The starting design is a 70-residue helical minibinder that sits against a thiosulfate sulfurtransferase from Plantibacter.

Target sequence: MLPTTVVIRAAASYGGRMTSTHAPFLVDPLVSTQWLADHLGSESLIVLDASVVELPPLDDGPVRLVSGYDLYLFDGHVPGAVFVELLDTGRGLGASSAEEVRRGAAAIGVTEQHTLVLYDQLDGRSAERLRAALTGAGYERVALLDGGLGRWRSEARELRFGRPDGSFGA

Starting binder: MKNEEKYFKIFRTVRDTHVEDPENAEEAFKELTADLTEEEKEELKKFFEEYFGDSNSSPSKKIRELLKKI

In silico complex, binder last:
């Protein structure tokens, strides 16, 4: 069963043709790359990059997880996306408690009025983990980017590189 | 600035080399920066700080070491 595409629309400043479809509560938490491209720049939309890198175990040890921040910096991100460090549970968004998650979301400027679109660069599992943490903390408008950054890139859509304050577009 | 794409490609190539073939990362950096003027070397350093300066990854630490040598 394929999930129904969820239309998430944030109210933006009305420039004479903006239709504010009130953001429906998500029946299916996926949004298309086209929807995201159409809504980039809206004040009530925040895009979160939840990339984590999995490395093979050393010998018979556990799977090793490292930060996906190098993917965000060097391999690109959706314009305006905020990187979320899921391995830093002390900052909240990788944490298990709802209070810690809300604190982390607030630290990056997320409010309950925002629509959140999440992706990662791999198979979507890290993005889904972040979605679960956010919905468990009470955020209701949290969707995944259908096909992740991989589909965005395969469609030759705009990418930014480097840290948020100095990101380079290509 | 007209050189941003060039500088980005230098750093991405060195990052890739460090990850895939770390023993050759310094040679790759030297080859990629060999023809830069002193002014372009200063621009390269500023570009790194502006776009990648808060990274503490192994490749970024290596790049910082290499930038000190030019």
């Amino acid at each position: 069963m394929l999930p129904t595409t969820v239309v998430i629309r944030a109210a933006a400043s009305y420039g004479g043709r903006m239709t504010s479809t009130h953001a429906p509560f998500l029946v299916d938490p996926l949004v298309s790359t086209q929807w995201l491209a159409d809504h980039l720049g809206s004040e009530s939309l925040i895009v979160l990059d939840a990339s984590v890198v999995e490395l093979p175990p050393l010998d018979d040890g556990p799977v090793r997880l490292v930060s996906g921040y190098d993917l965000y910096l060097f391999d690109g991100h959706v314009p305006g996306a905020v990187f979320v460090e899921l391995l830093d549970t002390g900052r909240g968004l990788g944490a298990s408690s709802a209070e810690e998650v809300r604190r982390g979301a607030a630290a990056i400027g997320v409010t309950e009025q925002h629509t959140l679109v999440l992706y990662d660069q791999l198979d979507g599992r890290s993005a889904e983990r972040l979605r679960a943490a956010l919905t468990g903390a009470g955020y209701e408008r949290v969707a995944l980017l259908d096909g992740g950054l991989g589909r965005w890139r395969s469609e030759a859509r705009e990418l930014r590189f480097g840290r948020p304050d100095g990101s380079f577009g290509a | 600035m007209k050189n941003e794409e060039k500088y980005f490609k230098i750093f991405r190539t060195v990052r890739d080399t460090h990850v895939e073939d770390p023993e050759n990362a310094e040679e790759a950096f030297k080859e990629l920066t060999a023809d830069l003027t002193e002014e372009e070397k200063e621009e390269l350093k500023k570009f790194f700080e502006e776009y990648f300066g808060d990274s503490n990854s192994s490749p970024s630490k290596k790049i910082r070491e290499l930038l000190k040598k030019i």

From binder helix 1, E4 rests on target F168, F8 lies against target F74, F161 and F168, and R15 meets target F74 and forms a salt bridge with D75. From helix 3, E50 and Y51 hydrogen-bond to target R163, while F52 nestles against target L73, F74 and G162. In the following loop, D54 hydrogen-bonds to target Y69, and S55 and S57 to target D70. All structures here are computed models, and the binding outcomes are predictions, not measurements. Each variant is compared with the baseline, the best design so far.

Q: What is the expected outcome of S60→H relative to the baseline?

A: Binding is likely much impaired. S60, in helix 4, only grazes target D70 and F74, and with histidine the binder cannot be placed reliably. The ring may be too bulky for this spot.

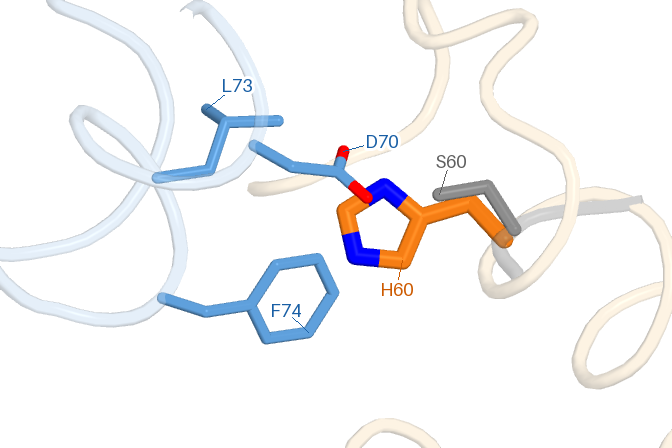
S60→H laid onto the earlier pose, with the old side chain gray, the new one orange, and target D70, L73 and F74 blue. Only one of the repeated predictions is pictured each time, with dashes for its possible hydrogen bonds; the text counts only contacts that most of the models share.

Q: Is binding enhanced by D54→A?

A: No, predicted binding is greatly diminished. The loop aspartate hydrogen-bonds to target Y69 and lies against Y69 and R163. Alanine cannot make that bond, which may be why the variant finds no dependable pose.

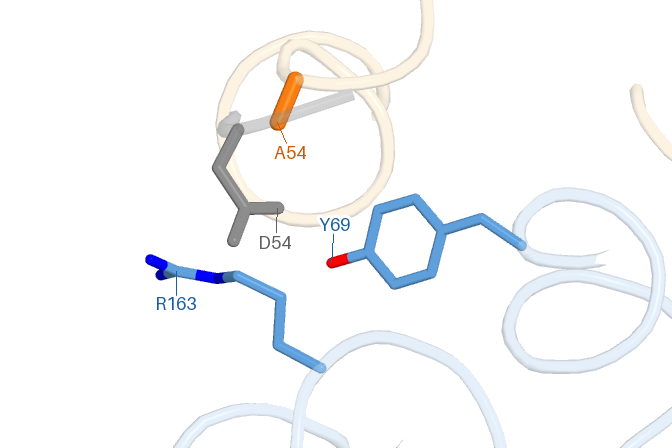
D54→A beside target Y69 and R163.

Q: Does R12→K bring about stronger binding than the baseline?

A: Yes, much stronger binding is predicted, and the change is carried forward. In helix 1, arginine only brushes target F74, D75 and F161, whereas lysine lies against F74 and forms a salt bridge with D75. The charge is the same, so the gain probably comes from fit: lysine can lay its carbon chain on the ring while its amine reaches the acid.

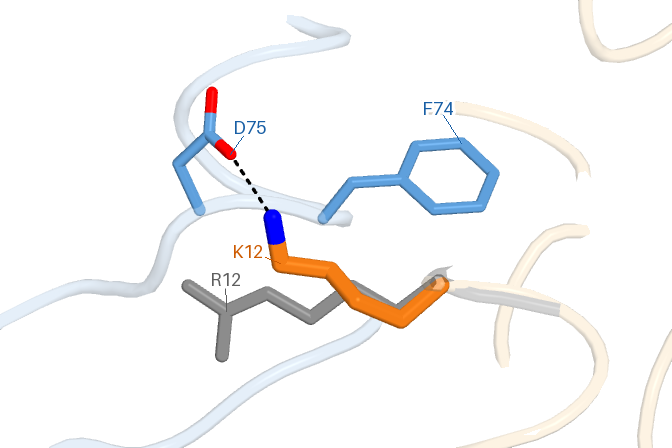
R12→K near target F74 and D75, with the old binder laid onto the new pose.

Q: Does F8→Y reduce binding?

A: Yes, it reduces predicted binding. Tyrosine keeps this helix 1 position against target F161 and F168 and adds a hydrogen bond to the backbone of target F74. These contacts do not explain the loss, though taking a hydroxyl out of water can cost more than one bond repays.

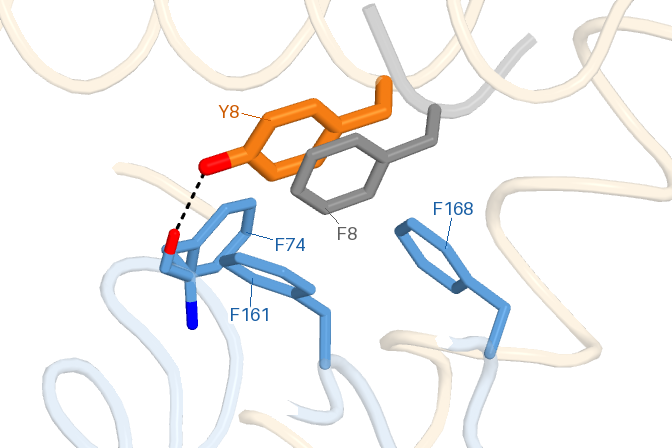
F8→Y among target F74, F161 and F168.

Q: What is the call on F52→L: keep, cut, or indifferent?

A: Cut; modelled binding worsens sharply. The helix 3 phenylalanine contacts target L73, F74 and G162, and the leucine variant has no convincing placement. Leucine is hydrophobic too, so the ring's size and flat shape seem to matter.

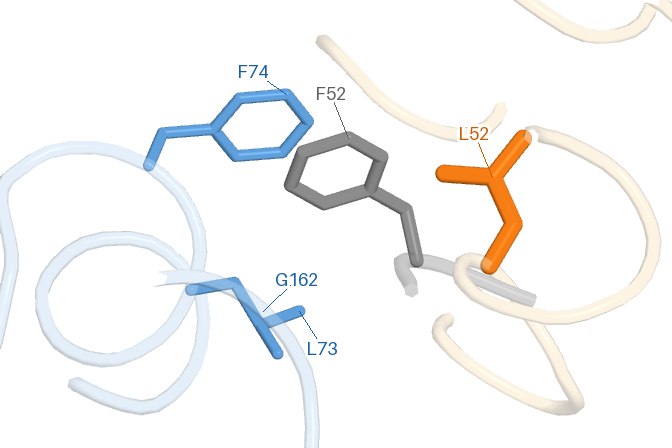
F52→L laid onto the earlier pose, with target L73, F74 and G162.

Q: What does E5→K do to binding?

A: It leaves predicted binding about unchanged, so E5 stays. Either residue leans on target F168 from helix 1, suggesting that this contact cares little about charge.

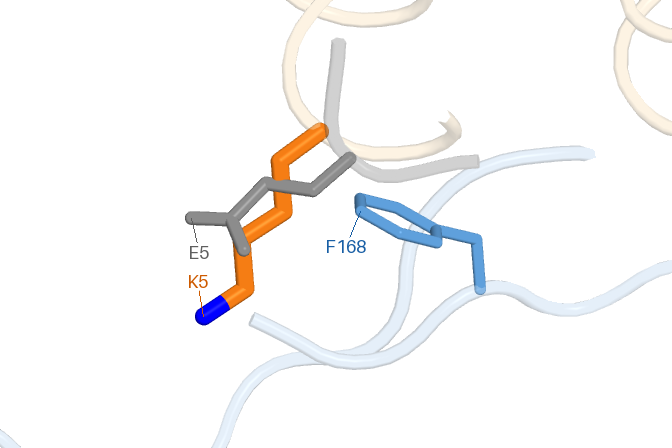
E5→K next to target F168.

Q: How is Y51→N expected to compare with the baseline?

A: Binding is likely improved, and this becomes the baseline. Both residues link the helix 3 backbone to that of target R163, but asparagine gives up tyrosine's packing against target G166, S167 and F168. Lost contacts cannot account for a gain; perhaps a small polar side chain sits more easily beside this target loop.

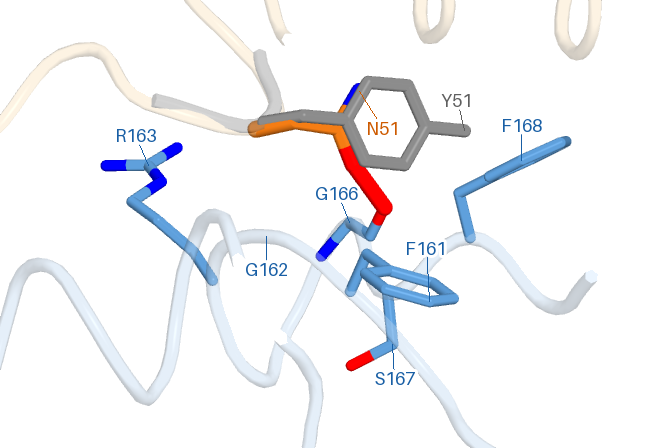
Y51→N along target R163, G166, S167 and F168.

Q: Does the F52→M variant enhance binding?

A: No, computed binding falls steeply. With methionine replacing the ring that meets target L73, F74 and G162, no trustworthy pose emerges. A flexible hydrophobic chain appears to be no substitute for a rigid aromatic face.

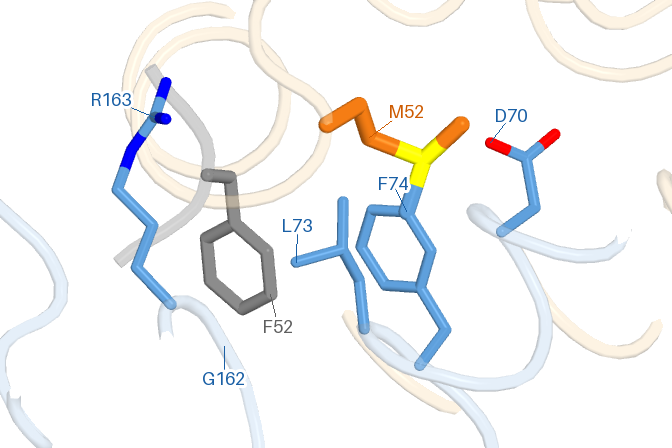
F52→M with target L73, F74 and G162.

Q: Does stronger binding result from R15→K?

A: No, predicted binding weakens. In this baseline, the helix 1 arginine bridges to both target D70 and D75 while touching F74. Lysine keeps target F74 and D75 but loses D70, and binder F8 picks up a contact with target F74. Arginine's broad charged group probably spans two acids better than a single amine can.

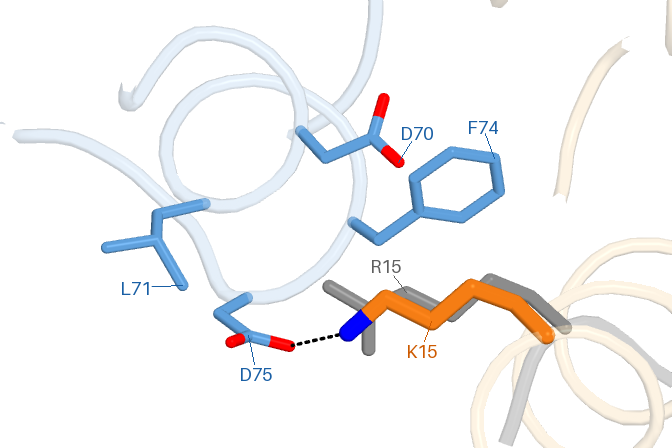
R15→K facing target D70, F74 and D75.

Q: Is binding reduced by F47→M?

A: Yes, a reduction is predicted. Both side chains reach target F168 from helix 3, so the contacts leave the cause open. Ring against ring may simply be the snugger fit.

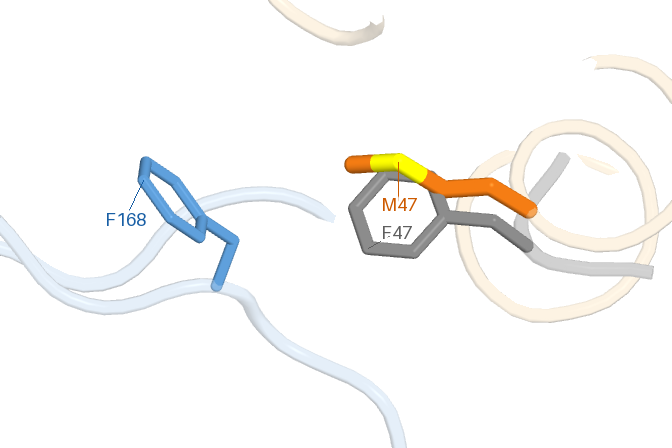
F47→M beside target F168.

Q: Keep, cut, or indifferent: where does F52→H fall?

A: Cut; expected binding is far worse. Histidine still meets target F74 but loses L73 and G162, and binder K12 no longer rests on target F74. A smaller, polar ring seems unable to cover this hydrophobic patch.

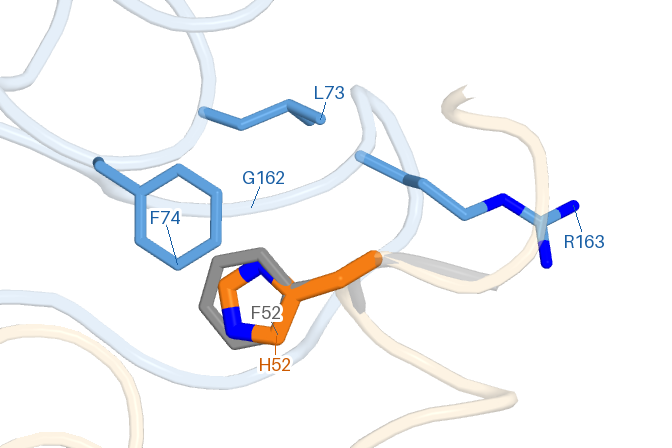
F52→H near target L73, F74, G162 and R163.

Q: How does E4→F affect binding?

A: It impairs modelled binding. Glutamate, early in helix 1, rests on target F168, whereas phenylalanine only skims S167 and F168. Although binder F8 gains contact with target F74, the new ring apparently finds little to settle against.

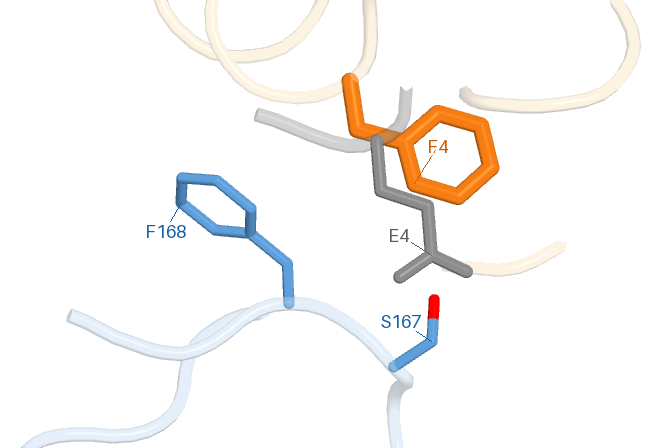
E4→F by target S167 and F168.

Q: What outcome is expected for F48→W against the baseline?

A: Binding is likely improved, and the change is kept. F48, in helix 3, has no consistent target contact, but the larger tryptophan reaches target F74, and binder F8 now meets that ring too. Fuller burial of target F74 is a plausible reason.

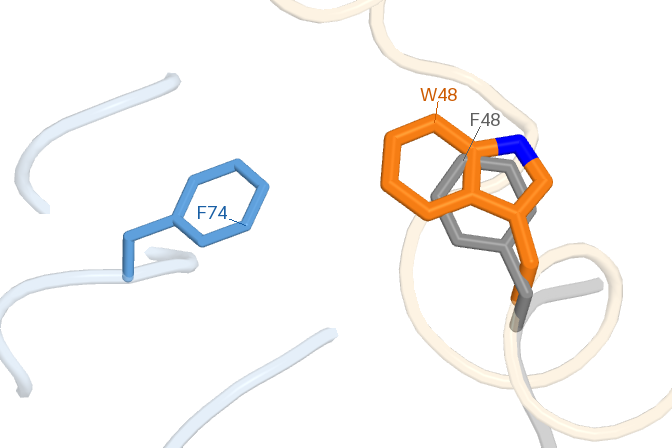
F48→W with target F74.

Q: Is binding enhanced in the K12→F variant?

A: No, it is predicted to be far weaker. Phenylalanine still contacts target F74 but forfeits the salt bridge to D75. Binder D16 also ceases to sit near the like charge of target D75, yet any relief seems small beside the lost ion pair.

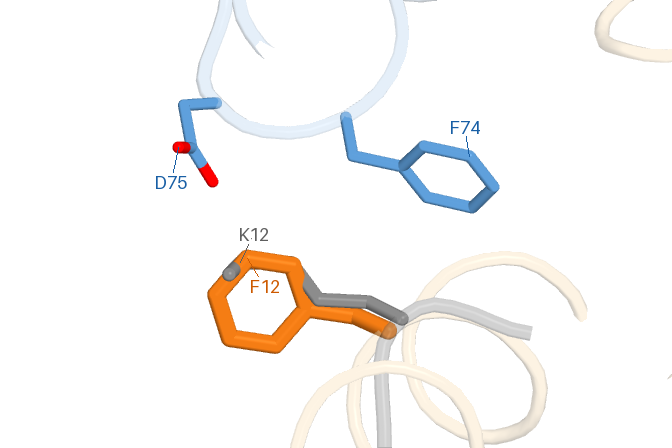
K12→F opposite target F74 and D75.

Q: Does F11→L strengthen binding over the baseline?

A: No; predicted binding roughly matches it, and F11 stays. Both residues make only glancing contact with target F74 from helix 1. Binder W48 loses its packing against target F74 at no evident cost, so that contact may not fully explain tryptophan's benefit.

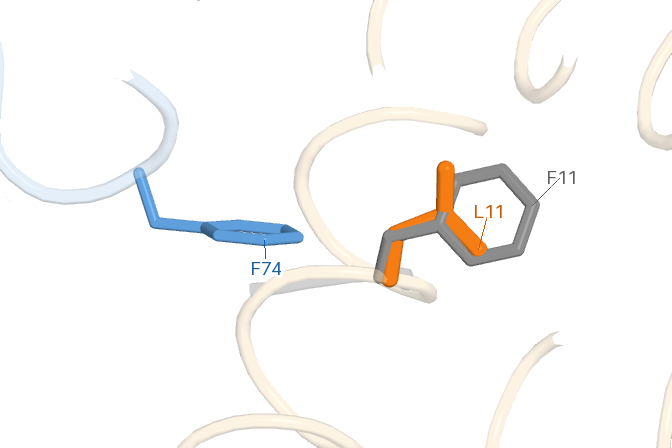
F11→L near target F74.

Q: Does N24→K reduce binding?

A: No, computed binding holds about level, and N24 is retained. Neither residue makes lasting contact with the target from helix 2, which probably explains the tolerance. Binder F8 slips off target F74 without apparent penalty.

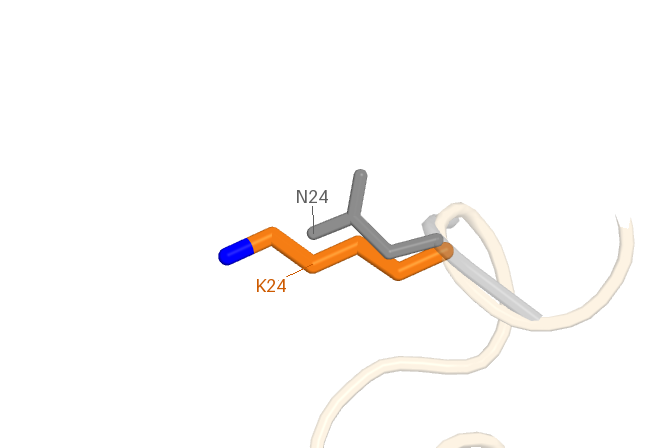
N24→K, with no target residue close enough to be drawn.

The best design overall carries R12→K, Y51→N and F48→W, and is predicted to bind far better than the start.

Final binder: MKNEEKYFKIFKTVRDTHVEDPENAEEAFKELTADLTEEEKEELKKFWEENFGDSNSSPSKKIRELLKKI

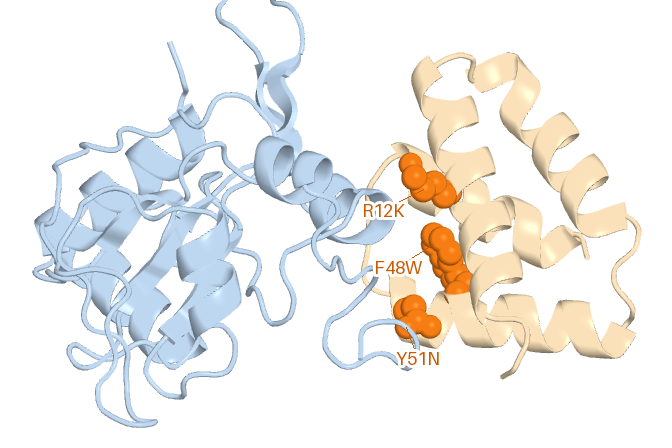
The final complex, with the target pale blue, the binder pale orange, and side chains that differ from the start as orange spheres.

Its interface is modelled with confidence. In this model, binder N51 also touches target G166 and F168 and hydrogen-bonds to S167 and F168, while binder D54 adds a salt bridge to target R163.

For this target, the predictions favor aromatic binder residues against the patch formed by target L73, F74, F161 and F168: phenylalanine at 52 above all, phenylalanine at 8 and 47, and tryptophan at 48. Near target D75 and D70, they favor particular positive side chains, lysine at 12 and arginine at 15. Polar binder residues complete the site, with asparagine at 51 along the target loop, aspartate at 54 against target Y69 and R163, and the untested serines at 55 and 57 bonding to target D70.

Binder positions 5, 11 and 24 tolerate the changes tried. The predictions disfavor replacing F52, removing the charged side chains at 12 or 54, adding a hydroxyl at 8, and placing phenylalanine at 4 or histidine at 60.